User: This nanobody is designed against a phage tail assembly protein from Nitrobacteraceae. How does it sit?

Target: MTNQTTTFTPTEPIAYNDKTYPALTLHKMKAKDLVAADLVTGETRKSFAIIASMAGVPIGVVEDLDIDDFERLSEVAAPLMGKSARAAIKAAKEKTAE

Starting nanobody: QVQLQESGGGLVQAGGSLRLSCAASGNTSGIEFMGWYRQAPGKEREFVAGIDDDGETLYADSVKGRFTISRDNAKNTVYLQMNSLKPEDTAVYYCAVFRRDSGGPNDYTRYWGQGTQVTVSS

Predicted structure:
Amino acid sequence: MTNQTTTFTPTEPIAYNDKTYPALTLHKMKAKDLVAADLVTGETRKSFAIIASMAGVPIGVVEDLDIDDFERLSEVAAPLMGKSARAAIKAAKEKTAE
Amino acid sequence: QVQLQESGGGLVQAGGSLRLSCAASGNTSGIEFMGWYRQAPGKEREFVAGIDDDGETLYADSVKGRFTISRDNAKNTVYLQMNSLKPEDTAVYYCAVFRRDSGGPNDYTRYWGQGTQVTVSS
């Protein structure tokens, strides 16, 4: 297995806390990214926290995505994660799509 | 496969300080993240502070500026310096480590210590 990153471009640049994020670059998940979920409450927010940590951005950047962009981001993030993290995100996406 | 031994807990007055230590033994190769969680009576266990193998730190908002995490990789030991303690910090503090294990890339096993009591009196 090799280290990899991938870049996600939202439909519109994300404005958050006086910064603009035209793209997010995600690294392979490390233990510190998994622990980011323990800083927040709620299963959806825990998934956002992991992805935000992998991208090196505040959770609010991920929380501000519309649902279509979040679904695309989740698909981009999945190959960079371990099995447990991928399963949790898949379950969260299925709940949101209902 | 990993054993964790905490020490340094105790009773202290508000405004005081304590230093917790946690030493990992056993199969310690692959430990990437070491840190502390705490659990007060009637509450869920919550993350406090941690440090990865690159020295990057992570803190809960409730302890930022008061607690400092550090690590001695040669001894597989993590330390939590707790300053300006408040009664709200009263809890059992648990050492935790994340070790990369078999099961696929980027999968981790979390190991827990048995905990050490910290009591902060007003």
């Amino acid at each position: 297995m090799t280290n990899q990153t991938t870049t996600f471009t939202p439909t519109e640049p994300i404005a958050y806390n006086d910064k603009t994020y035209p793209a997010l670059t995600l690294h392979k998940m490390k233990a510190k990214d998994l622990v980011a979920a323990d800083l927040v409450t709620g299963e959806t927010r825990k998934s956002f926290a992991i992805i935000a940590s992998m991208a090196g951005v505040p959770i609010g950047v991920v929380e501000d995505l519309d649902i279509d962009d979040f679904e695309r981001l989740s698909e981009v993030a999945a190959p960079l994660m371990g099995k447990s993290a991928r399963a949790a995100i898949k379950a969260a996406k299925e709940k949101t799509a209902e | 496969q990993v054993q964790l031994q905490e020490s340094g807990g105790g009773l202290v007055q508000a405004g005081g300080s304590l230093r917790l230590s946690c030493a990992a033994s056993g199969n310690t190769s692959g430990i990437e993240f070491m840190g502390w969680y705490r659990q007060a009576p009637g509450k869920e266990r919550e993350f406090v502070a941690g440090i990865d193998d690159d020295g990057e730190t992570l803190y809960a908002d409730s302890v930022k500026g008061r607690f400092t995490i550090s690590r001695d990789n040669a001894k597989n030991t993590v330390y939590l310096q707790m300053n300006s303690l408040k009664p709200e910090d009263t809890a059992v503090y648990y050492c935790a480590v994340f070790r990369r294990d078999s099961g696929g890339p980027n999968d981790y096993t979390r190991y827990w210590g048995q905990g050490t009591q910290v009591t902060v009196s007003s």

Model: All structures and outcomes here are computed by structure prediction, not measured. Numbering runs sequentially along each chain.

The binder's Phe33, Phe47, Leu58 and Phe98 surround Val35 on a target helix. Binder Tyr37 and Arg110 engage target Asp38, while CDR2's Asp54 and Glu56 pair with target Lys30 and Lys32. CDR3 reaches the backbone of target Ala31, Leu80 and Lys83.

User: What happens with p.Asp52Tyr and p.Asp107Glu?

Model: In CDR2, Asp52 grazes target Lys30 and Lys32; in CDR3, Asp107 lies against target Gly82 and hydrogen-bonds to Lys83's backbone. The mutant scores below the start. Glu107 keeps those contacts, while Tyr52 meets target Lys32 and Val35. Binder Asp54 loses its salt bridge, perhaps because the ring crowds CDR2.

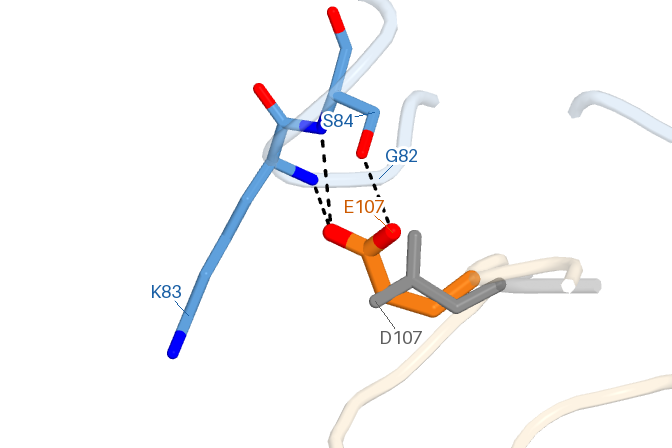
Here p.Asp107Glu (old side chain gray, new orange) appears beside target Gly82, Lys83 and Ser84 (blue). The close-ups each come from a single predicted structure, whose polar contacts are dashed; some don't hold up in repeat predictions, and the text doesn't count them.

User: And p.Asp52Tyr with p.Asp54Pro?

Model: Binder Asp54 pairs with target Lys30, near Asp52. Predicted affinity decreases sharply, and no reliable placement emerges. Removing two acids beside the target's lysines may be costly.

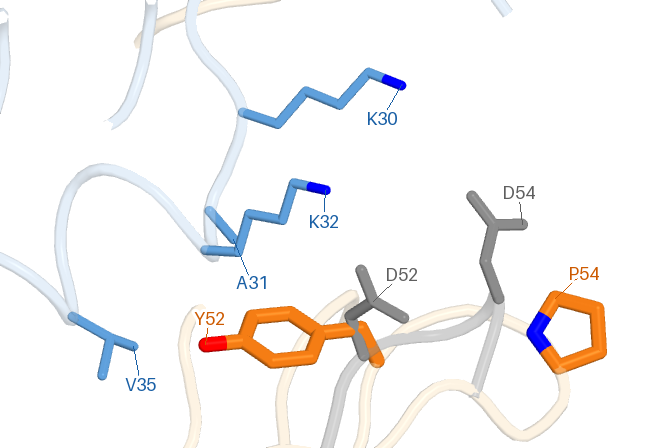
The replacements p.Asp52Tyr and p.Asp54Pro appear with target Lys30 and Lys32.

User: What about p.Asp107Gln and p.Tyr108Leu?

Model: Beside Asp107's hold on target Lys83, Tyr108 rests on target Lys30 and Ala31, bonding to the latter's backbone. The modelled interface deteriorates. Gln107 only brushes target Ser84 and Leu108 touches just Ala31, so losing both backbone bonds probably matters.

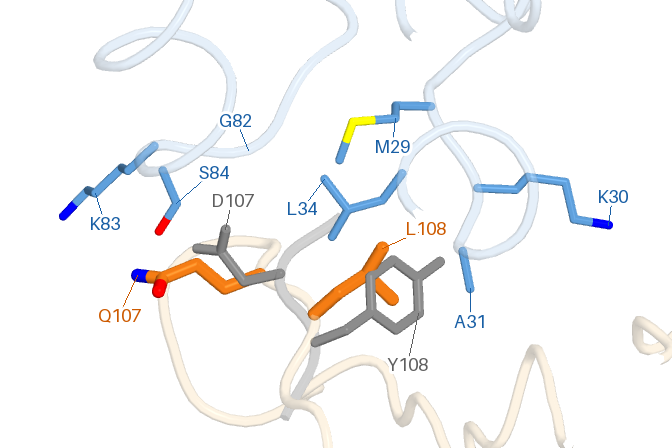
Target Ala31 and Lys83 accompany p.Asp107Gln and p.Tyr108Leu.

User: How do p.Asn106Ile and p.Tyr108Ile fare?

Model: CDR3's Asn106 contacts target Lys28 and bonds to Leu80's backbone, as Tyr108 does to Ala31's. This mutant scores below the start. Ile106 meets target Lys28, Leu80 and Met81, and Ile108 retains Lys30 and Ala31. Neither keeps its hydrogen bond, a possible cost despite new bonds elsewhere.

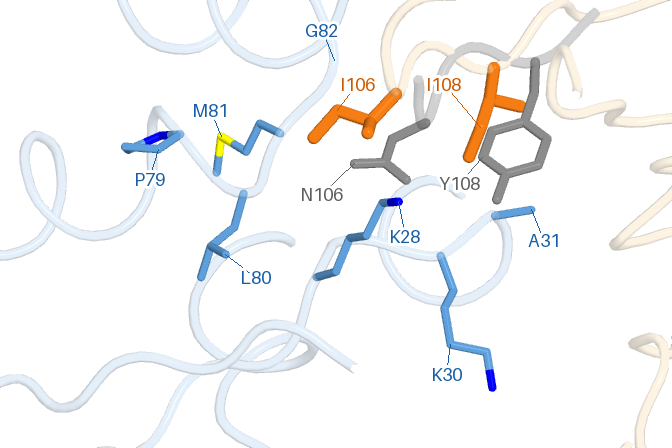
Target Lys28, Ala31 and Leu80 are drawn with p.Asn106Ile and p.Tyr108Ile.

User: What do p.Phe98Ala and p.Arg110Lys do?

Model: In CDR3, Phe98 covers target Ala31, Leu34 and Val35, and Arg110 pairs with target Asp38. Predicted affinity decreases greatly. Lys110 keeps the salt bridge, but Ala98 scarcely reaches the helix. Lost hydrophobic packing is a plausible cause, though lysine may contribute.

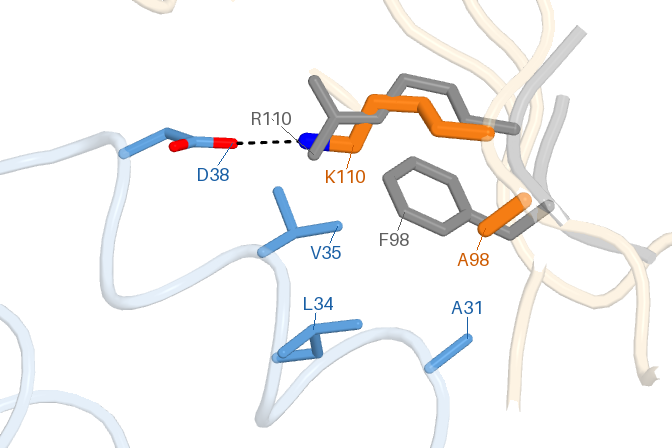
The replacements p.Phe98Ala and p.Arg110Lys appear with target Ala31, Leu34, Val35 and Asp38.

User: And p.Phe33Ile with p.Arg110Lys?

Model: CDR1's Phe33 leans on target Lys32 and Val35, and Arg110 holds Asp38. The mutant scores far below the start, with no dependable binding arrangement. Isoleucine may cover the helix less well than a ring.

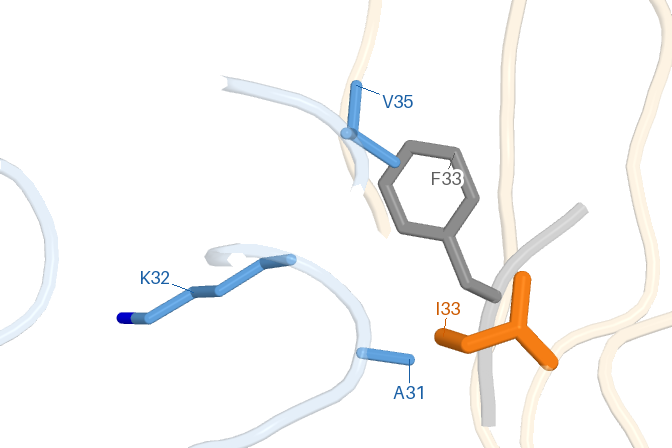
Target Ala31, Lys32 and Val35 accompany p.Phe33Ile.

User: What about p.Glu32Tyr with p.Arg110Lys?

Model: Binder Glu32, in CDR1, skims target Lys30 and Ala31, while Arg110 pairs with Asp38. The modelled interface deteriorates severely, leaving the placement uncertain. All three Lys110 mutants fare badly, hinting that arginine's broader hydrogen-bonding group matters, but each carries another replacement.

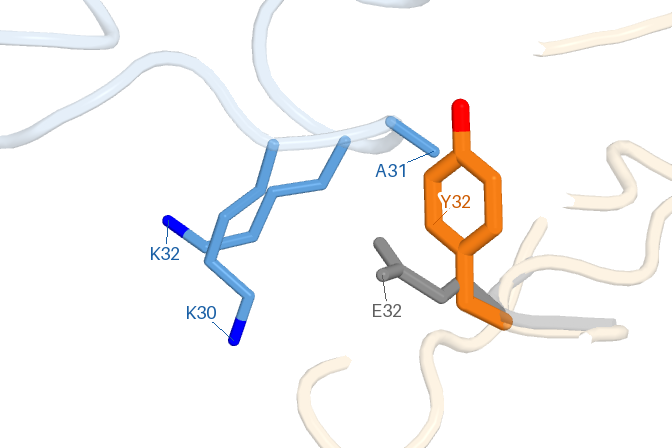
Overlaid on the earlier pose, p.Glu32Tyr appears with target Lys30, Ala31 and Lys32.

User: How about p.Leu58Asp and p.Gly103Trp?

Model: CDR2's Leu58 contacts target Val35 and Leu39; CDR3's Gly103 grazes target Lys83. Predicted affinity decreases. The binder repositions, with Asp58 pairing with target Lys30 and Lys32, and Trp103 meeting Ala88 and Ile89. An acid probably suits the original hydrophobic patch poorly.

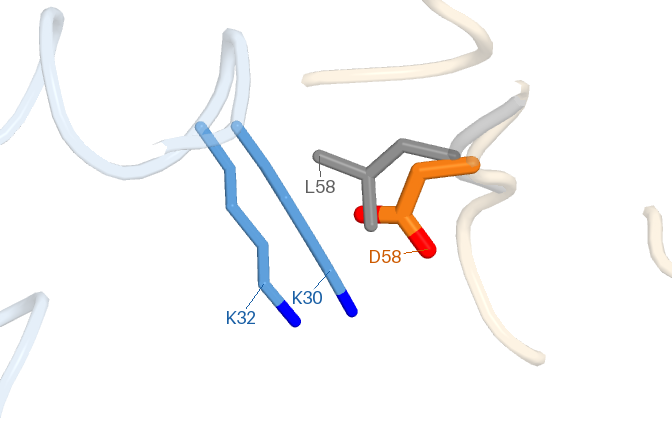
With the old binder overlaid on the new pose, p.Leu58Asp appears beside target Lys30 and Lys32.

User: And p.Asp52Trp with p.Gly103Asp?

Model: Asp52 lightly touches target Lys30 and Lys32, and Gly103 target Lys83. The mutant scores far below the start and has no trustworthy pose. As with tyrosine, bulk at binder position 52 may fit badly.

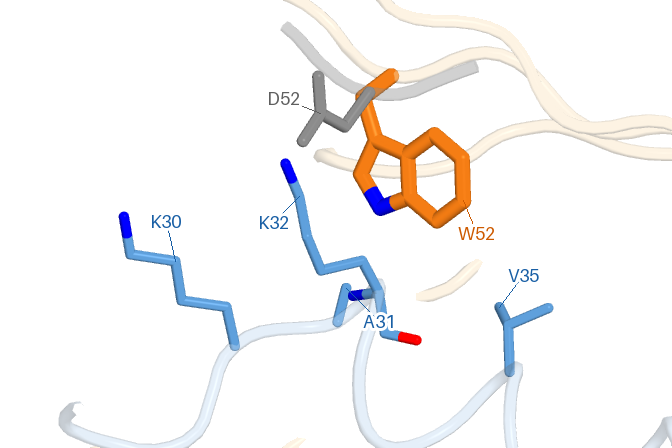
Target Lys30, Lys32 and Val35 are drawn with p.Asp52Trp.

User: What follows from p.Leu58Phe and p.Tyr108Val?

Model: Leu58 covers target Val35 and Leu39, and Tyr108 Lys30 and Ala31. The modelled interface deteriorates markedly. Phe58 contacts target Lys32 instead, Val108 meets Ala31 and Leu34 without the backbone bond, and binder Asp107 releases Gly82 and Lys83. Both loops seem to lose their seating.

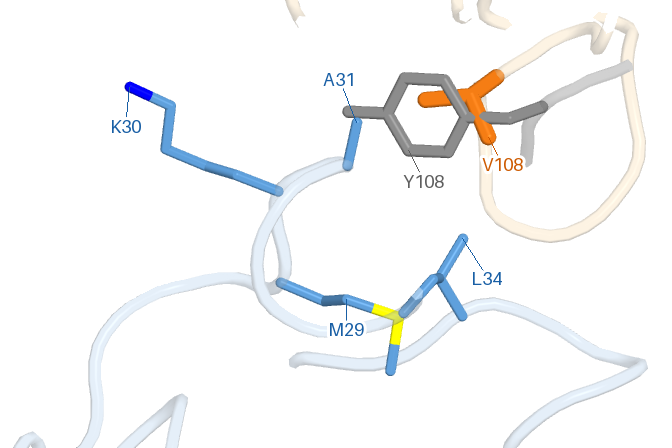
The replacement p.Tyr108Val appears with target Lys30, Ala31 and Leu34.

User: What about p.Pro105Met and p.Asn106Phe?

Model: CDR3's Pro105 brushes target Met81 and Gly82, while Asn106 bonds to Leu80's backbone. Predicted affinity decreases. Met105 finds no lasting contact, and Phe106 lies against target Lys28, Leu80 and Met81. Losing proline's rigidity might loosen the loop.

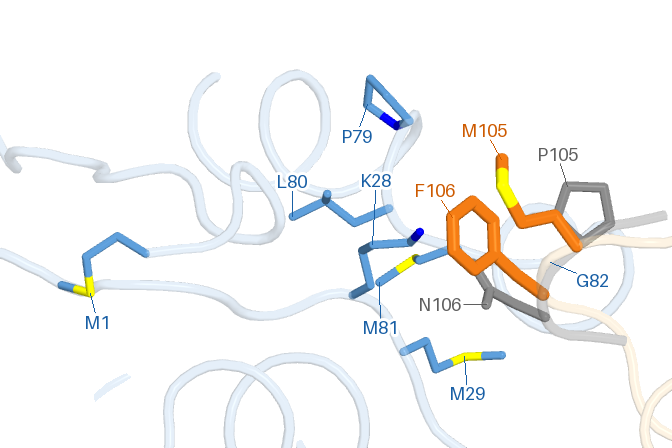
Target Lys28, Leu80 and Met81 accompany p.Pro105Met and p.Asn106Phe.

User: And p.Glu32Thr with p.Leu58Ile?

Model: Binder Glu32 skims target Lys30 and Ala31; Leu58 rests on Val35 and Leu39. The mutant scores below the start. Thr32 hardly reaches target Ala31, Ile58 shifts to target Lys32, and binder Tyr108 loses its backbone bond. Leucine's shape may matter as well as its hydrophobicity.

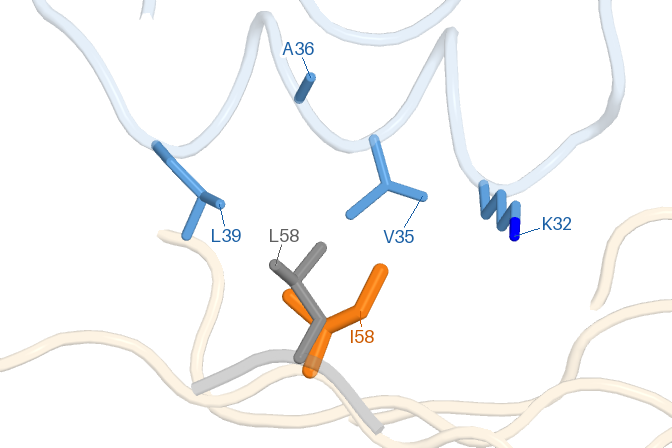
The replacement p.Leu58Ile appears with target Lys32, Val35 and Leu39.

User: How do p.Glu32Asp and p.Asn106Thr compare?

Model: Binder Glu32 lies near target Ala31, and Asn106 contacts Lys28 and Leu80. Predicted affinity is essentially unchanged, so the start remains the current lead. Asp32 contacts target Ala31, Thr106 bonds to the backbone of Met81 and Gly82, and binder Asp53 pairs with target Lys30. The new bonds may offset the lost one.

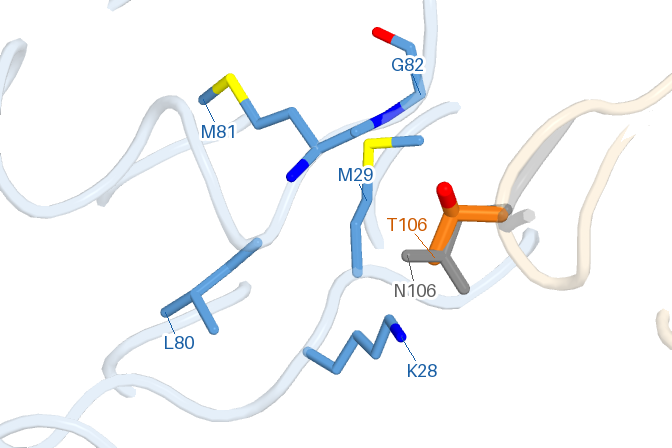
Target Lys28, Met81 and Gly82 are drawn with p.Asn106Thr.

User: And p.Phe98Ile with p.Asn106Thr?

Model: Phe98 spans target Ala31, Leu34 and Val35, while Asn106 holds Leu80's backbone. The modelled interface deteriorates. Ile98 retains only Ala31, and Thr106 makes just glancing contacts. Since threonine is tolerated in the previous mutant, the missing ring is the likelier cause.

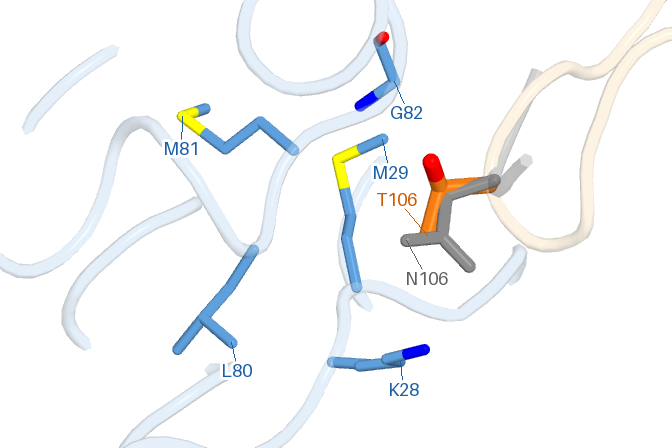
The replacement p.Asn106Thr appears with target Lys28, Met29, Met81 and Gly82.

User: What about p.Phe33Tyr and p.Tyr108Met?

Model: Phe33 contacts target Lys32 and Val35, and Tyr108 Lys30 and Ala31. This mutant scores below the start. Tyr33 adds target Ala31, and Met108 meets Ala31 and Leu34. Losing Tyr108's backbone bond and binder Leu58's contact with Val35 may outweigh the gains.

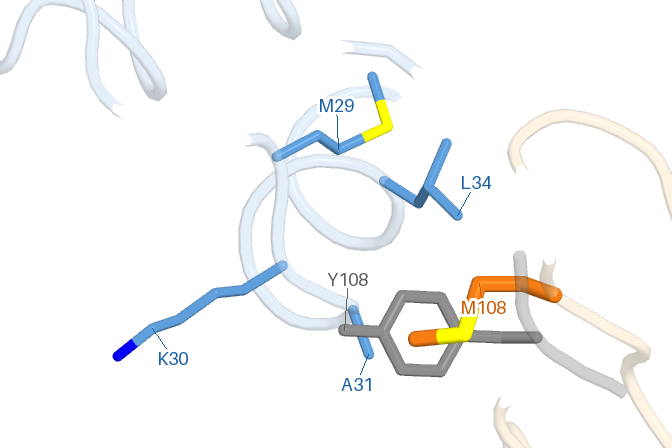
Target Lys30, Ala31 and Leu34 accompany p.Tyr108Met.

User: And p.Glu56Asp with p.Leu58Tyr?

Model: Glu56 forms a salt bridge with target Lys32, and Leu58 covers Val35 and Leu39. Predicted affinity decreases steeply, with no convincing placement. No contacts are available to explain this, though it fits the other losses when Leu58 is replaced.

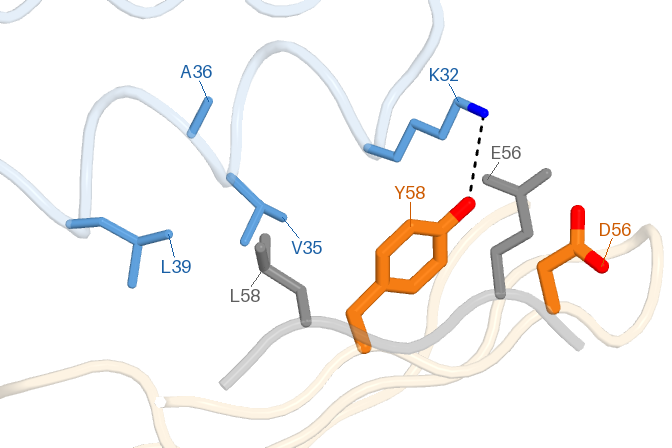
The replacements p.Glu56Asp and p.Leu58Tyr appear with target Lys32, Val35 and Leu39.

User: How about p.Glu56Ser and p.Asp107Glu?

Model: Glu56 pairs with target Lys32, and Asp107 contacts Gly82 and Lys83. The modelled interface improves, and both replacements enter the current lead. Ser56 hydrogen-bonds to target Lys32, while Glu107 keeps its Lys83 bond and adds bonds to Ser84's backbone and side chain. Binder Glu32 and Asp53 also engage target Ala31 and Lys30, respectively. Glutamate's longer reach may help, but it also appears in a losing mutant with Tyr52, so neither replacement earns sole credit.

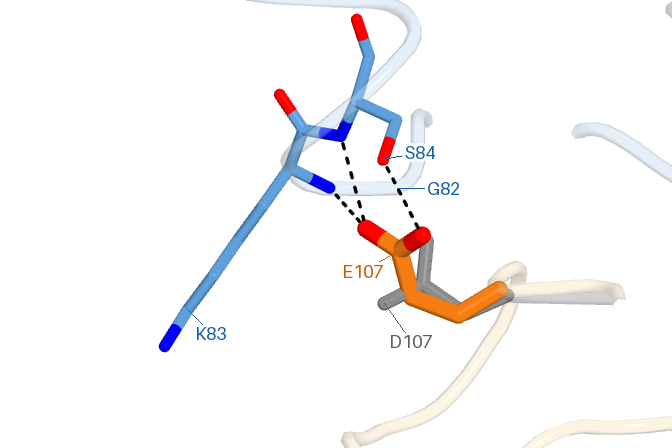
Target Gly82, Lys83 and Ser84 are drawn with p.Asp107Glu.

User: What do p.Glu107Val and p.Tyr108Asp do to that design?

Model: Glu107 holds target Lys83 and Ser84, and Tyr108 Lys30 and Ala31. The mutant scores far below the current lead, and its placement is unreliable. Giving up a polar anchor and a ring together probably unseats CDR3.

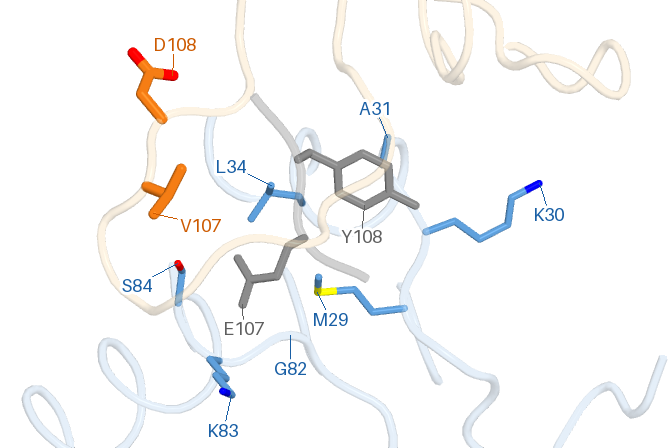
Overlaid on the earlier pose, p.Glu107Val and p.Tyr108Asp appear with target Ala31, Lys83 and Ser84.

User: And p.Phe98Trp with p.Asn106Leu?

Model: In the current lead, Phe98 covers target Ala31, Leu34 and Val35, while Asn106 touches Met81 and bonds to Met29's backbone. Predicted affinity increases, and both replacements are kept. Trp98 rests on target Ala31 and Val35, and Leu106 on Lys28 and Met81, although binder Asp54 loses a salt bridge with target Lys32. More nonpolar surface may be buried, but the contacts alone don't explain the gain or separate the two replacements.

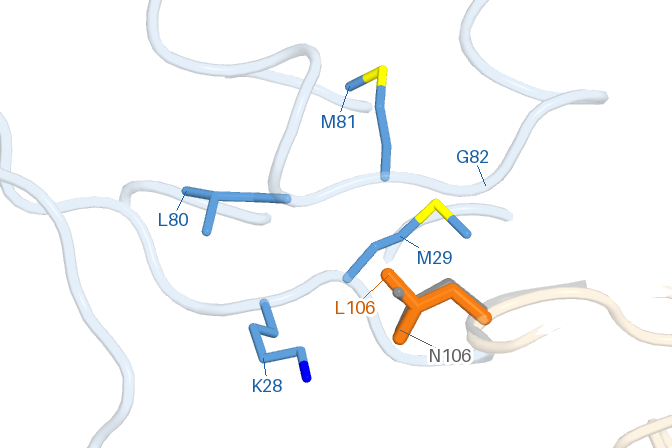
The replacement p.Asn106Leu appears with target Lys28, Met29 and Met81.

User: Which design is best overall?

Model: The one carrying p.Glu56Ser, p.Phe98Trp, p.Asn106Leu and p.Asp107Glu. It scores above the start, and its predicted interface is moderately confident.

Final nanobody: QVQLQESGGGLVQAGGSLRLSCAASGNTSGIEFMGWYRQAPGKEREFVAGIDDDGSTLYADSVKGRFTISRDNAKNTVYLQMNSLKPEDTAVYYCAVWRRDSGGPLEYTRYWGQGTQVTVSS

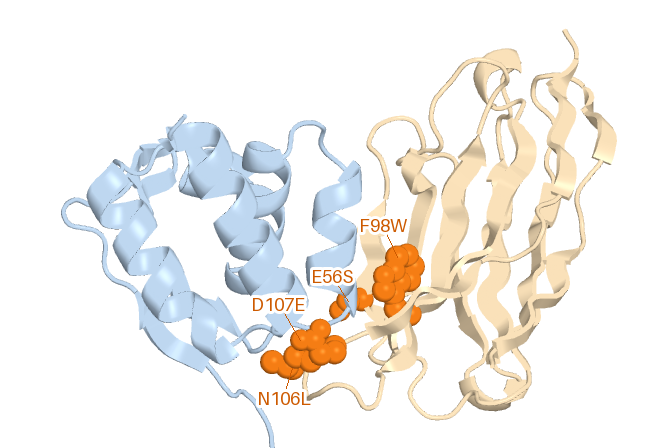
The final complex shows the target in pale blue, the binder in pale orange and changed side chains as orange spheres.

User: What does this target want from a binder?

Model: The predictions favor covering target Ala31 and Val35 with aromatic rings at binder positions 33, 98 and 108, alongside Leu58 and framework Phe47. Binder Asp52, Asp53 and Asp54 complement target Lys30 and Lys32, with serine accepted at 56. Binder Arg110 and framework Tyr37 hold target Asp38. In CDR3, they favor Glu107 reaching target Lys83 and Ser84, and Leu106, when paired with Trp98, against target Lys28 and Met81.

They disfavor bulky rings at binder position 52, smaller side chains at 98, lysine at 110, and replacing Leu58 or Tyr108. Every mutant carries two replacements, so these single-position preferences remain inferences.